Designing a minibinder for a bacterial DUF4242 domain-containing protein

This site on a bacterial DUF4242 domain-containing protein poses a mixed chemical problem. Its strands expose aliphatic and aromatic side chains beside a glutamine, while the surrounding loops carry arginines and an aspartate. A binder has to cover the greasy surface without stranding the polar groups next to it. All structures and outcomes described here were predicted by a model, and none came from an experiment.

Target sequence: MARIYQTRDMGMADIRAALVDHPGEADLCVRRVGSWGLADGDARWYICTNRQDAQVCVWFGSRGMAEVKICFVSDYTQAGWKTAHRLRGRFSR

Starting binder, 64 residues: MSREELHAVIRDALAEKRAEGFSDRAILTLLLLAKDQGEFGMSPAMPDAELERAFQEEVERLRQ

Folding the sequences together gives this model.
Amino acid sequence: MARIYQTRDMGMADIRAALVDHPGEADLCVRRVGSWGLADGDARWYICTNRQDAQVCVWFGSRGMAEVKICFVSDYTQAGWKTAHRLRGRFSR
Amino acid sequence: MSREELHAVIRDALAEKRAEGFSDRAILTLLLLAKDQGEFGMSPAMPDAELERAFQEEVERLRQ
């Protein structure tokens, strides 16, 4: 289940990510979900209002500082990992 | 927080993110995530129609 909190402090982040505009540039395409029960696997994220509710804290910044490239998609069928990546399973712990 | 304050805060944040090299599409995504987290005084537990309208105005400006 991917319960995520966005931080603006890179030092507080569990994972550093870059946002890319197109799915073809991404390592992981993500669908934001509106309820906790729909947050499943690495690619369906529930955005928490409290850091204490989140399993993973993510910082979005430059590609040079990022461990993963993420594109947000509206279509559940497009959500998923696009590459073999060392961070598979890290968002959904 | 007033509507005028929200407009100013959002516009300052947009300028900062553009200076950091984020695309307008990425900035829109970041604004929506921040709203989901209850930032800008926009907690889902305490909805405010004036603030919601101001937020949507800035979103629409960014899409143009």

The starting binder leaned mainly on its second helix. Its A26, T29, L30 and L33 covered a hydrophobic patch formed by target L19, I47, F60 and F72, and its Q37 hydrogen-bonded to the backbone of target Q6. Around these, binder S23 and R25 hydrogen-bonded to target D21, and binder D36 and E39 formed salt bridges with target R32 and R8, respectively. Each design was made from the best design so far.

The first design, bearing S to H at position 23, L to A at position 30 and A to T at position 34, was predicted to perform far worse than the starting binder. It could not be placed reliably on the target, so only the old contacts offer clues. Binder S23 had bonded to target D21, L30 had rested on target L19 and F60, and A34 had only grazed target Q6 and R8. Shrinking leucine to alanine plausibly left a hollow over the patch, though the other replacements may have contributed.

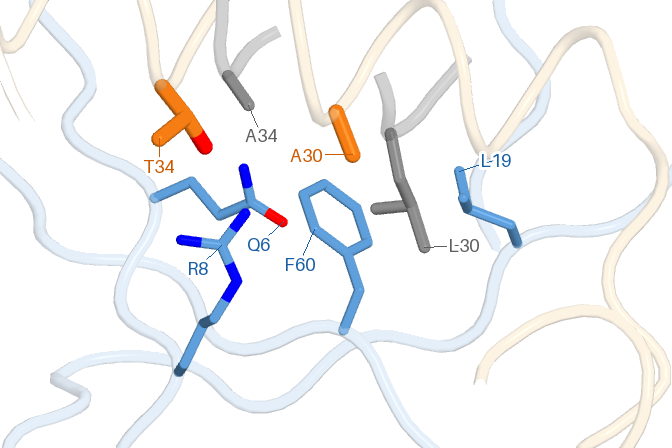
L to A at position 30 and A to T at position 34, overlaid on the earlier pose near target Q6, R8, L19 and F60, with old side chains gray, new ones orange and target residues blue. The close-ups each come from a single predicted structure, whose polar contacts are dashed; the text follows the consensus of the predictions, so the two can differ.

Introduced into the starting binder, E to Y at position 39 and F to I at position 40 gave a greatly improved predicted affinity. In this binder loop, Y39 lay against target R8 in place of the salt bridge, while position 40 had no lasting contact before or after. Binder L32 also gained packing on target R32 and L33 on target Q6, although binder K35 came near the like-charged target R32. An aromatic ring can stack well on arginine, but the gain could also reflect a resettled loop. Both replacements were carried forward.

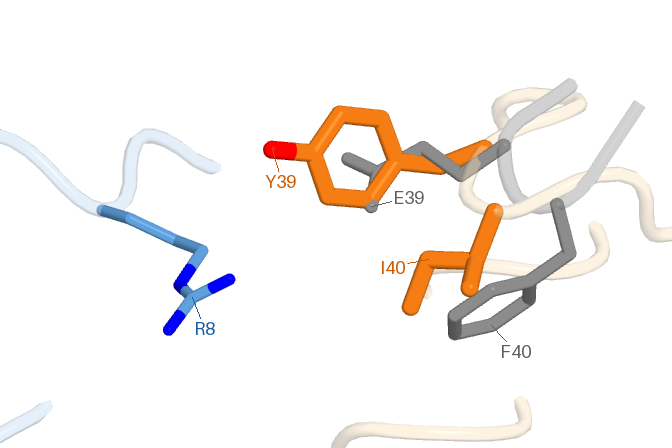
E to Y at position 39 and F to I at position 40, with target R8.

Against the best design so far, R to K at position 25, A to F at position 26 and L to Q at position 30 were predicted to make a much poorer binder. No dependable pose emerged. Binder R25 had hydrogen-bonded to the backbone of target D21 and F72, a span that lysine may struggle to match. The other replacements put bulk and a polar amide where the helix had met target L19, so there were several possible culprits.

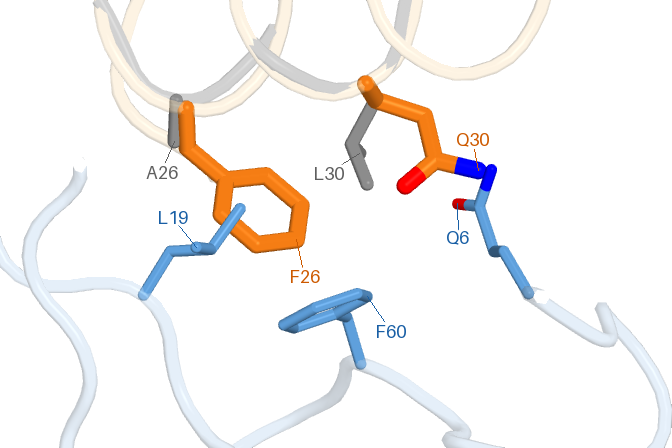
L to Q at position 30 and A to F at position 26, overlaid on the earlier pose near target Q6, L19 and F60.

For L to I at position 33 with Q to N at position 37, the computed comparison with the best design so far read much worse. Binder I33 kept most of the leucine's partners, losing only target R32. N37, a methylene shorter than glutamine, still touched target I47 but gave up the packing on target Y5 and Q6 and the hydrogen bonds to Q6. Binder F22 and L32 lost packing too. I suspect the shortened reach at position 37 mattered most.

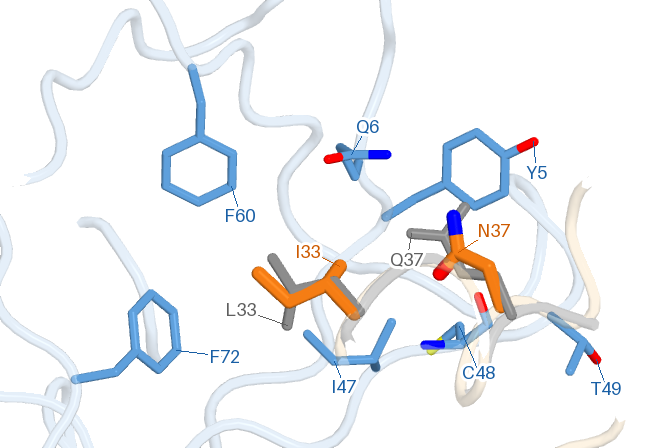
L to I at position 33 and Q to N at position 37, with target Y5, Q6, I47, F60 and F72.

With A to L at position 26 and A to L at position 34, modelled binding came out far weaker than for the best design so far. Binder A26 had sat against target L19, and A34 had just brushed target Q6. Larger side chains may have held the helix off the strands, but without a trustworthy pose that remains a guess.

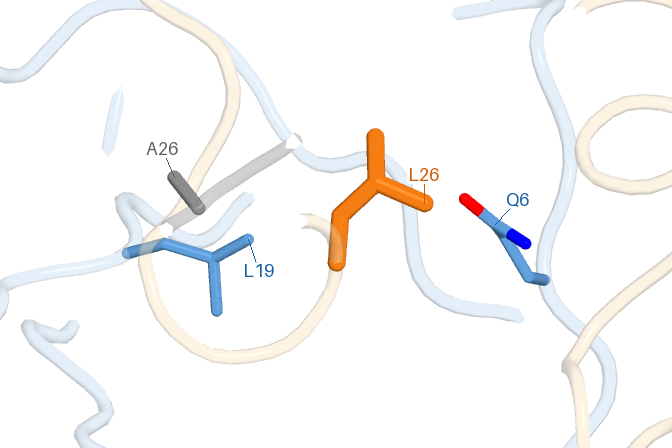
A to L at position 26, overlaid on the earlier pose near target Q6 and L19.

The binder bearing L to I at position 30 and Q to S at position 37 fell far short of the best design so far in the prediction. Binder I30 retained target L19 but no longer reached F60, and binder L32 came off target R32. S37 only skimmed target I47, C48 and T49, without glutamine's hydrogen bonds to target Q6. Both replacements seem to have kept the general chemistry while sacrificing the shape or length needed to use it.

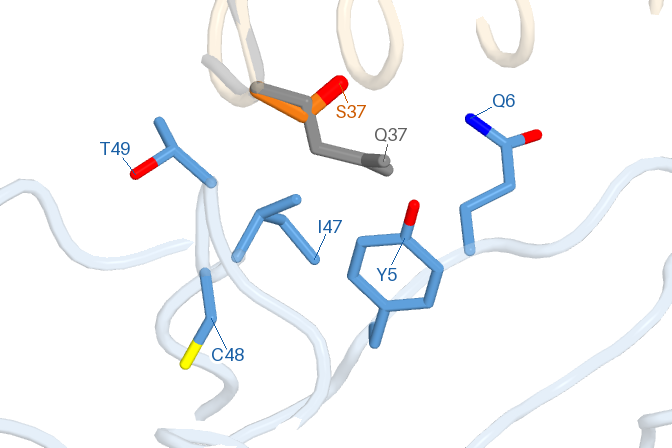
Q to S at position 37, with target Y5, Q6, I47, C48 and T49.

Introduced together, S to K at position 23, Q to S at position 37 and Y to K at position 39 severely compromised predicted affinity. The complex had no well-defined arrangement. The old residues had engaged target D21, Q6 and R8, respectively. Serine was presumably too short again, and a lysine near target R8 would invite repulsion.

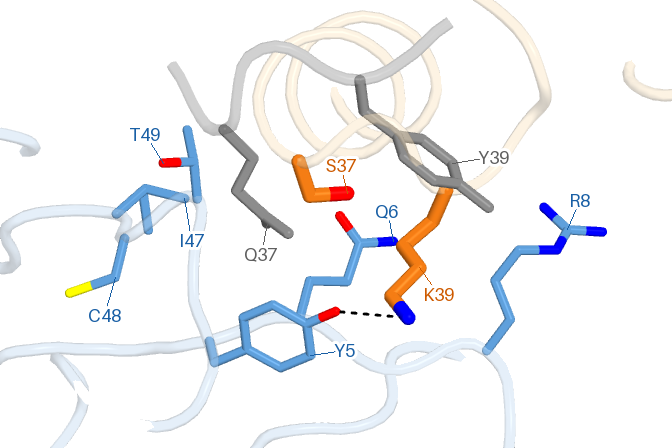
Q to S at position 37 and Y to K at position 39, with target Y5, Q6, R8 and I47.

Against the best design so far, E to W at position 16 and A to M at position 26 were predicted to leave a poorer binder. E16, on the binder's first helix, had formed a salt bridge with target R8, whereas tryptophan found no steady partner. M26 reached target V20 as well as L19. Binder Y39 gained hydrogen bonds to target Y5 and Q6, but Q37 lost its bond to the target Q6 side chain and F22 left target F60. The added contacts apparently did not cover the losses.

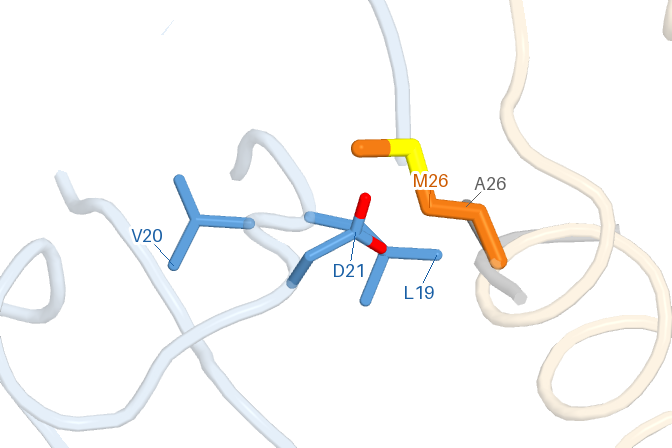
A to M at position 26, with target L19, V20 and D21.

For K to E at position 17 with F to Y at position 22, the predicted result was worse than for the best design so far. The charge reversal turned a like-charge encounter with target R8 into a salt bridge. However, binder Y22 hardly met target F60 and G61, where phenylalanine had packed, and binder A26, L30 and L33 all lost some packing. An attractive charge pair probably could not compensate for a loosened hydrophobic core.

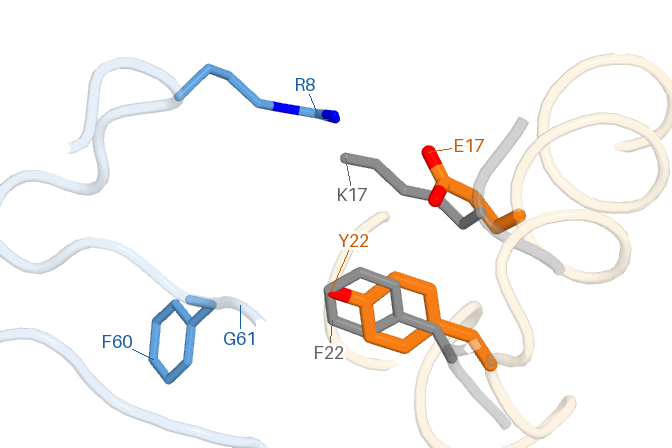
F to Y at position 22 and K to E at position 17, with target R8, F60 and G61.

With A to H at position 26 and Y to W at position 39, computed binding came out weaker than for the best design so far. H26 added packing on target V20 and a hydrogen bond to target D21, and W39 touched target Q6 as well as R8. Meanwhile binder S23 lost its bond to target D21, and R25 lost its packing there and its bond to the target F72 backbone. Histidine may have made its contacts at its neighbours' expense.

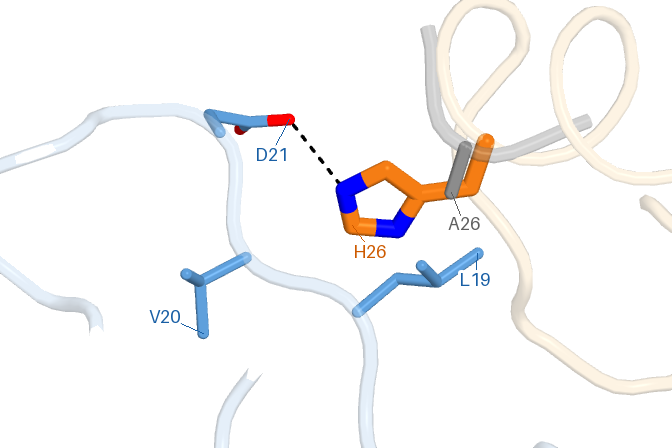
A to H at position 26, with target L19, V20 and D21.

The design bearing F to R at position 22, A to L at position 26 and L to Y at position 33 was predicted to underperform the best design so far by a wide margin. Its placement was uncertain. Binder L33 had nestled among target Q6, R32, I47, F60 and F72, where tyrosine might be too large. The design also enlarged position 26 and put a charge where a ring had met target F60, so the causes cannot be separated.

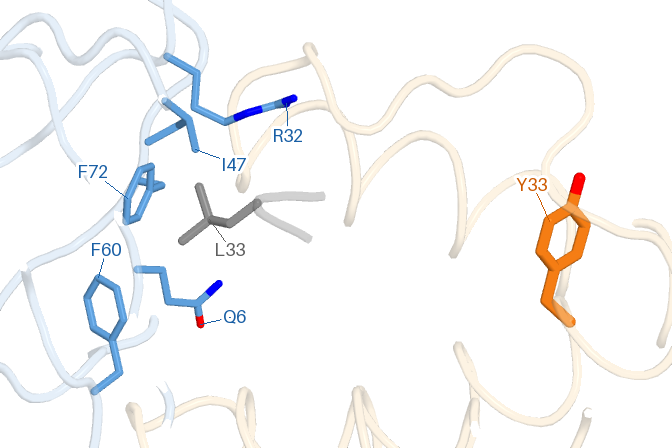
L to Y at position 33, overlaid on the earlier pose near target Q6, R32, I47, F60 and F72.

Introduced into the binder, L to I at position 33, I to Y at position 40 and A to E at position 49 improved predicted affinity. Y40 hydrogen-bonded to target R8 from a loop position that had lacked a steady partner. I33 held target Q6, I47, F60 and F72 while releasing R32, and position 49, on the third helix, made no lasting contact either way. The new hydrogen bond is a plausible source of the gain, though it was not isolated. The tolerance of I33 here also points toward N37 as the earlier problem. All three replacements were kept.

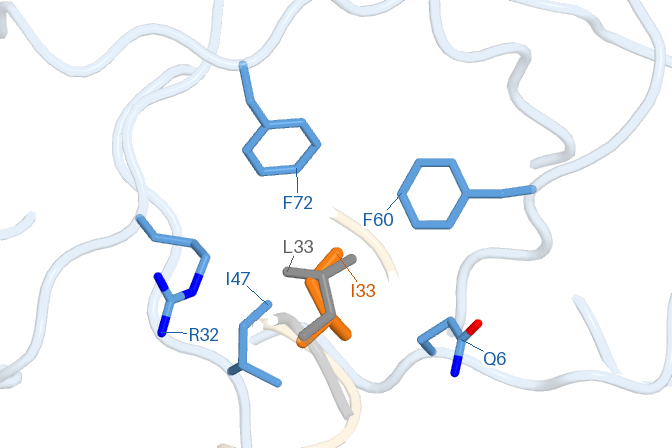
L to I at position 33, with target Q6, R32, I47, F60 and F72.

Against this new best design so far, A to L at position 26 and L to K at position 32 were predicted to yield a far poorer binder. L26 spread over target L19, V20 and D21, while K32 lost leucine's packing on target R32, a like charge. Binder K17, E20 and F22 gained contacts around target F60 to S62, but R25 lost contacts with target D21 and F72, and T29 left target L19. This suggests that the binder had shifted into a less favorable seat.

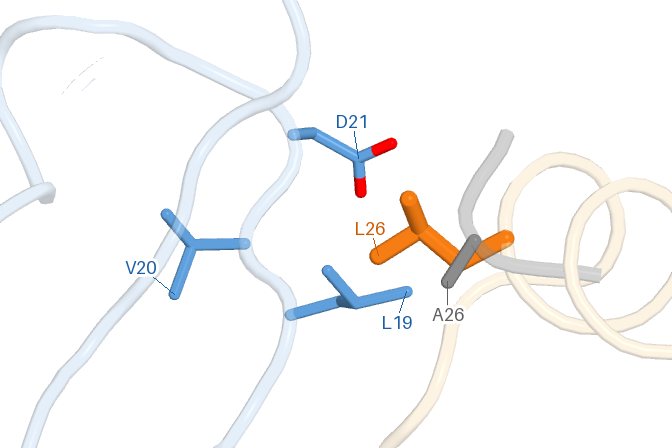
A to L at position 26, with target L19, V20 and D21.

For Y to E at position 39 with V to L at position 59, the computed comparison with the best design so far read better. E39 restored the original salt bridge to target R8, while position 59, on the third helix, still had no steady contact. Binder F22 gained target G61, and L32 lost its packing on target R32. With binder Y40 now engaging target R8, glutamate may have been a more useful neighbour than another tyrosine, although L59 could have helped through the binder's fold. Both replacements were carried forward.

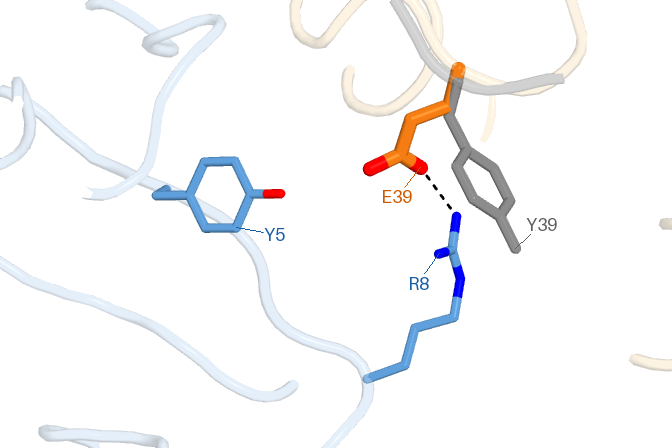
Y to E at position 39, with target Y5 and R8.

With L to I at position 30, L to F at position 32 and Q to H at position 37, predicted binding came out much weaker than for the best design so far. F32 settled against target R32, but I30 again missed target F60. H37 preserved the bond to the target Q6 backbone yet lost target I47, and binder I33 slipped off target F72. Keeping that hydrogen bond seemingly was not enough once coverage of the patch had thinned.

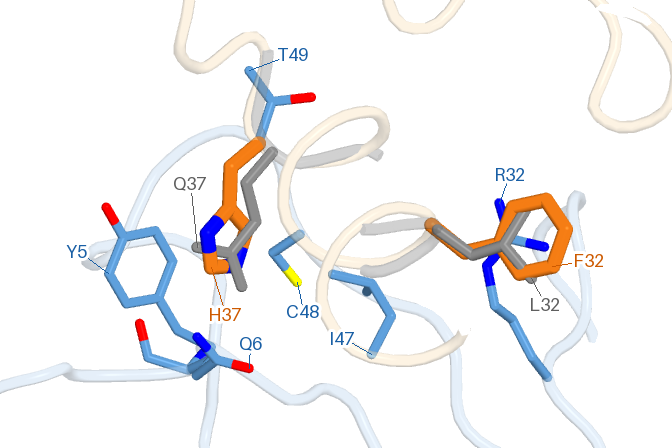
Q to H at position 37 and L to F at position 32, with target Y5, Q6, R32 and I47.

The binder bearing A to F at position 26 and K to D at position 35 was predicted to trail the best design so far by a long way. D35 removed a like charge near target R32 but found no stable partner. F26 reached target F60 as well as L19, while binder F22 lost target F60 and picked up S62. Hydrogen bonds from binder D36 to target T49 and from Y40 to target R8 disappeared. The new ring may have displaced F22 and disturbed the wider interface.

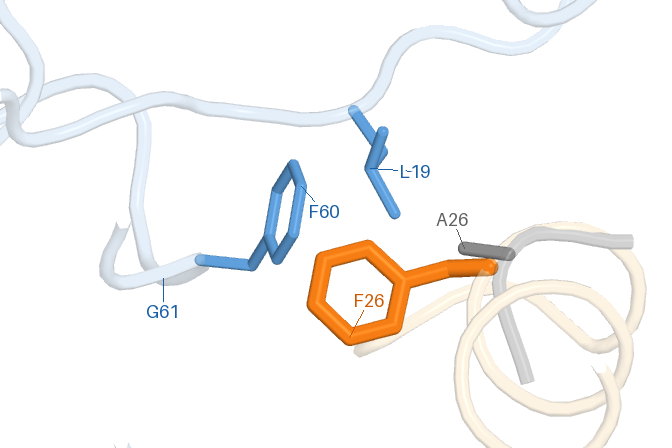
A to F at position 26, with target L19, F60 and G61.

The best design overall was the fourteenth, predicted to bind far better than the start and modelled with a confident interface. Its net replacements were L to I at position 33, F to Y at position 40, A to E at position 49 and V to L at position 59.

Final binder: MSREELHAVIRDALAEKRAEGFSDRAILTLLLIAKDQGEYGMSPAMPDEELERAFQEELERLRQ

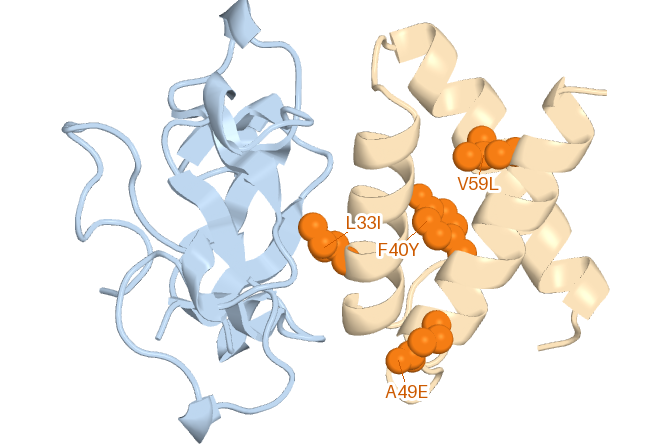
The final complex, with the target pale blue, the binder pale orange and the side chains that differ from the start as orange spheres.

For this target, the predictions favor a helix that fits closely over target L19, I47, F60 and F72. On the binder, that meant alanine at 26, threonine at 29, leucine at 30 and leucine or isoleucine at 33, with phenylalanine at 22 beside target F60 and G61. They also favor glutamine at 37, long enough to bond to the target Q6 backbone while lying against target Y5 and I47. At the rim, the favored design held target D21 with S23 and R25, target R32 with the acidic D36 and D48, and target R8 with E39 and Y40 together.

The predictions argue against enlarging binder position 26, shrinking or reshaping L30, and exchanging Q37 for asparagine, serine or histidine. Designs that added a contact or relieved a like-charge pairing still fared worse when the existing packing was disturbed. Since every design combined replacements, these preferences are inferences, best supported where the pattern recurred, at positions 26, 30 and 37.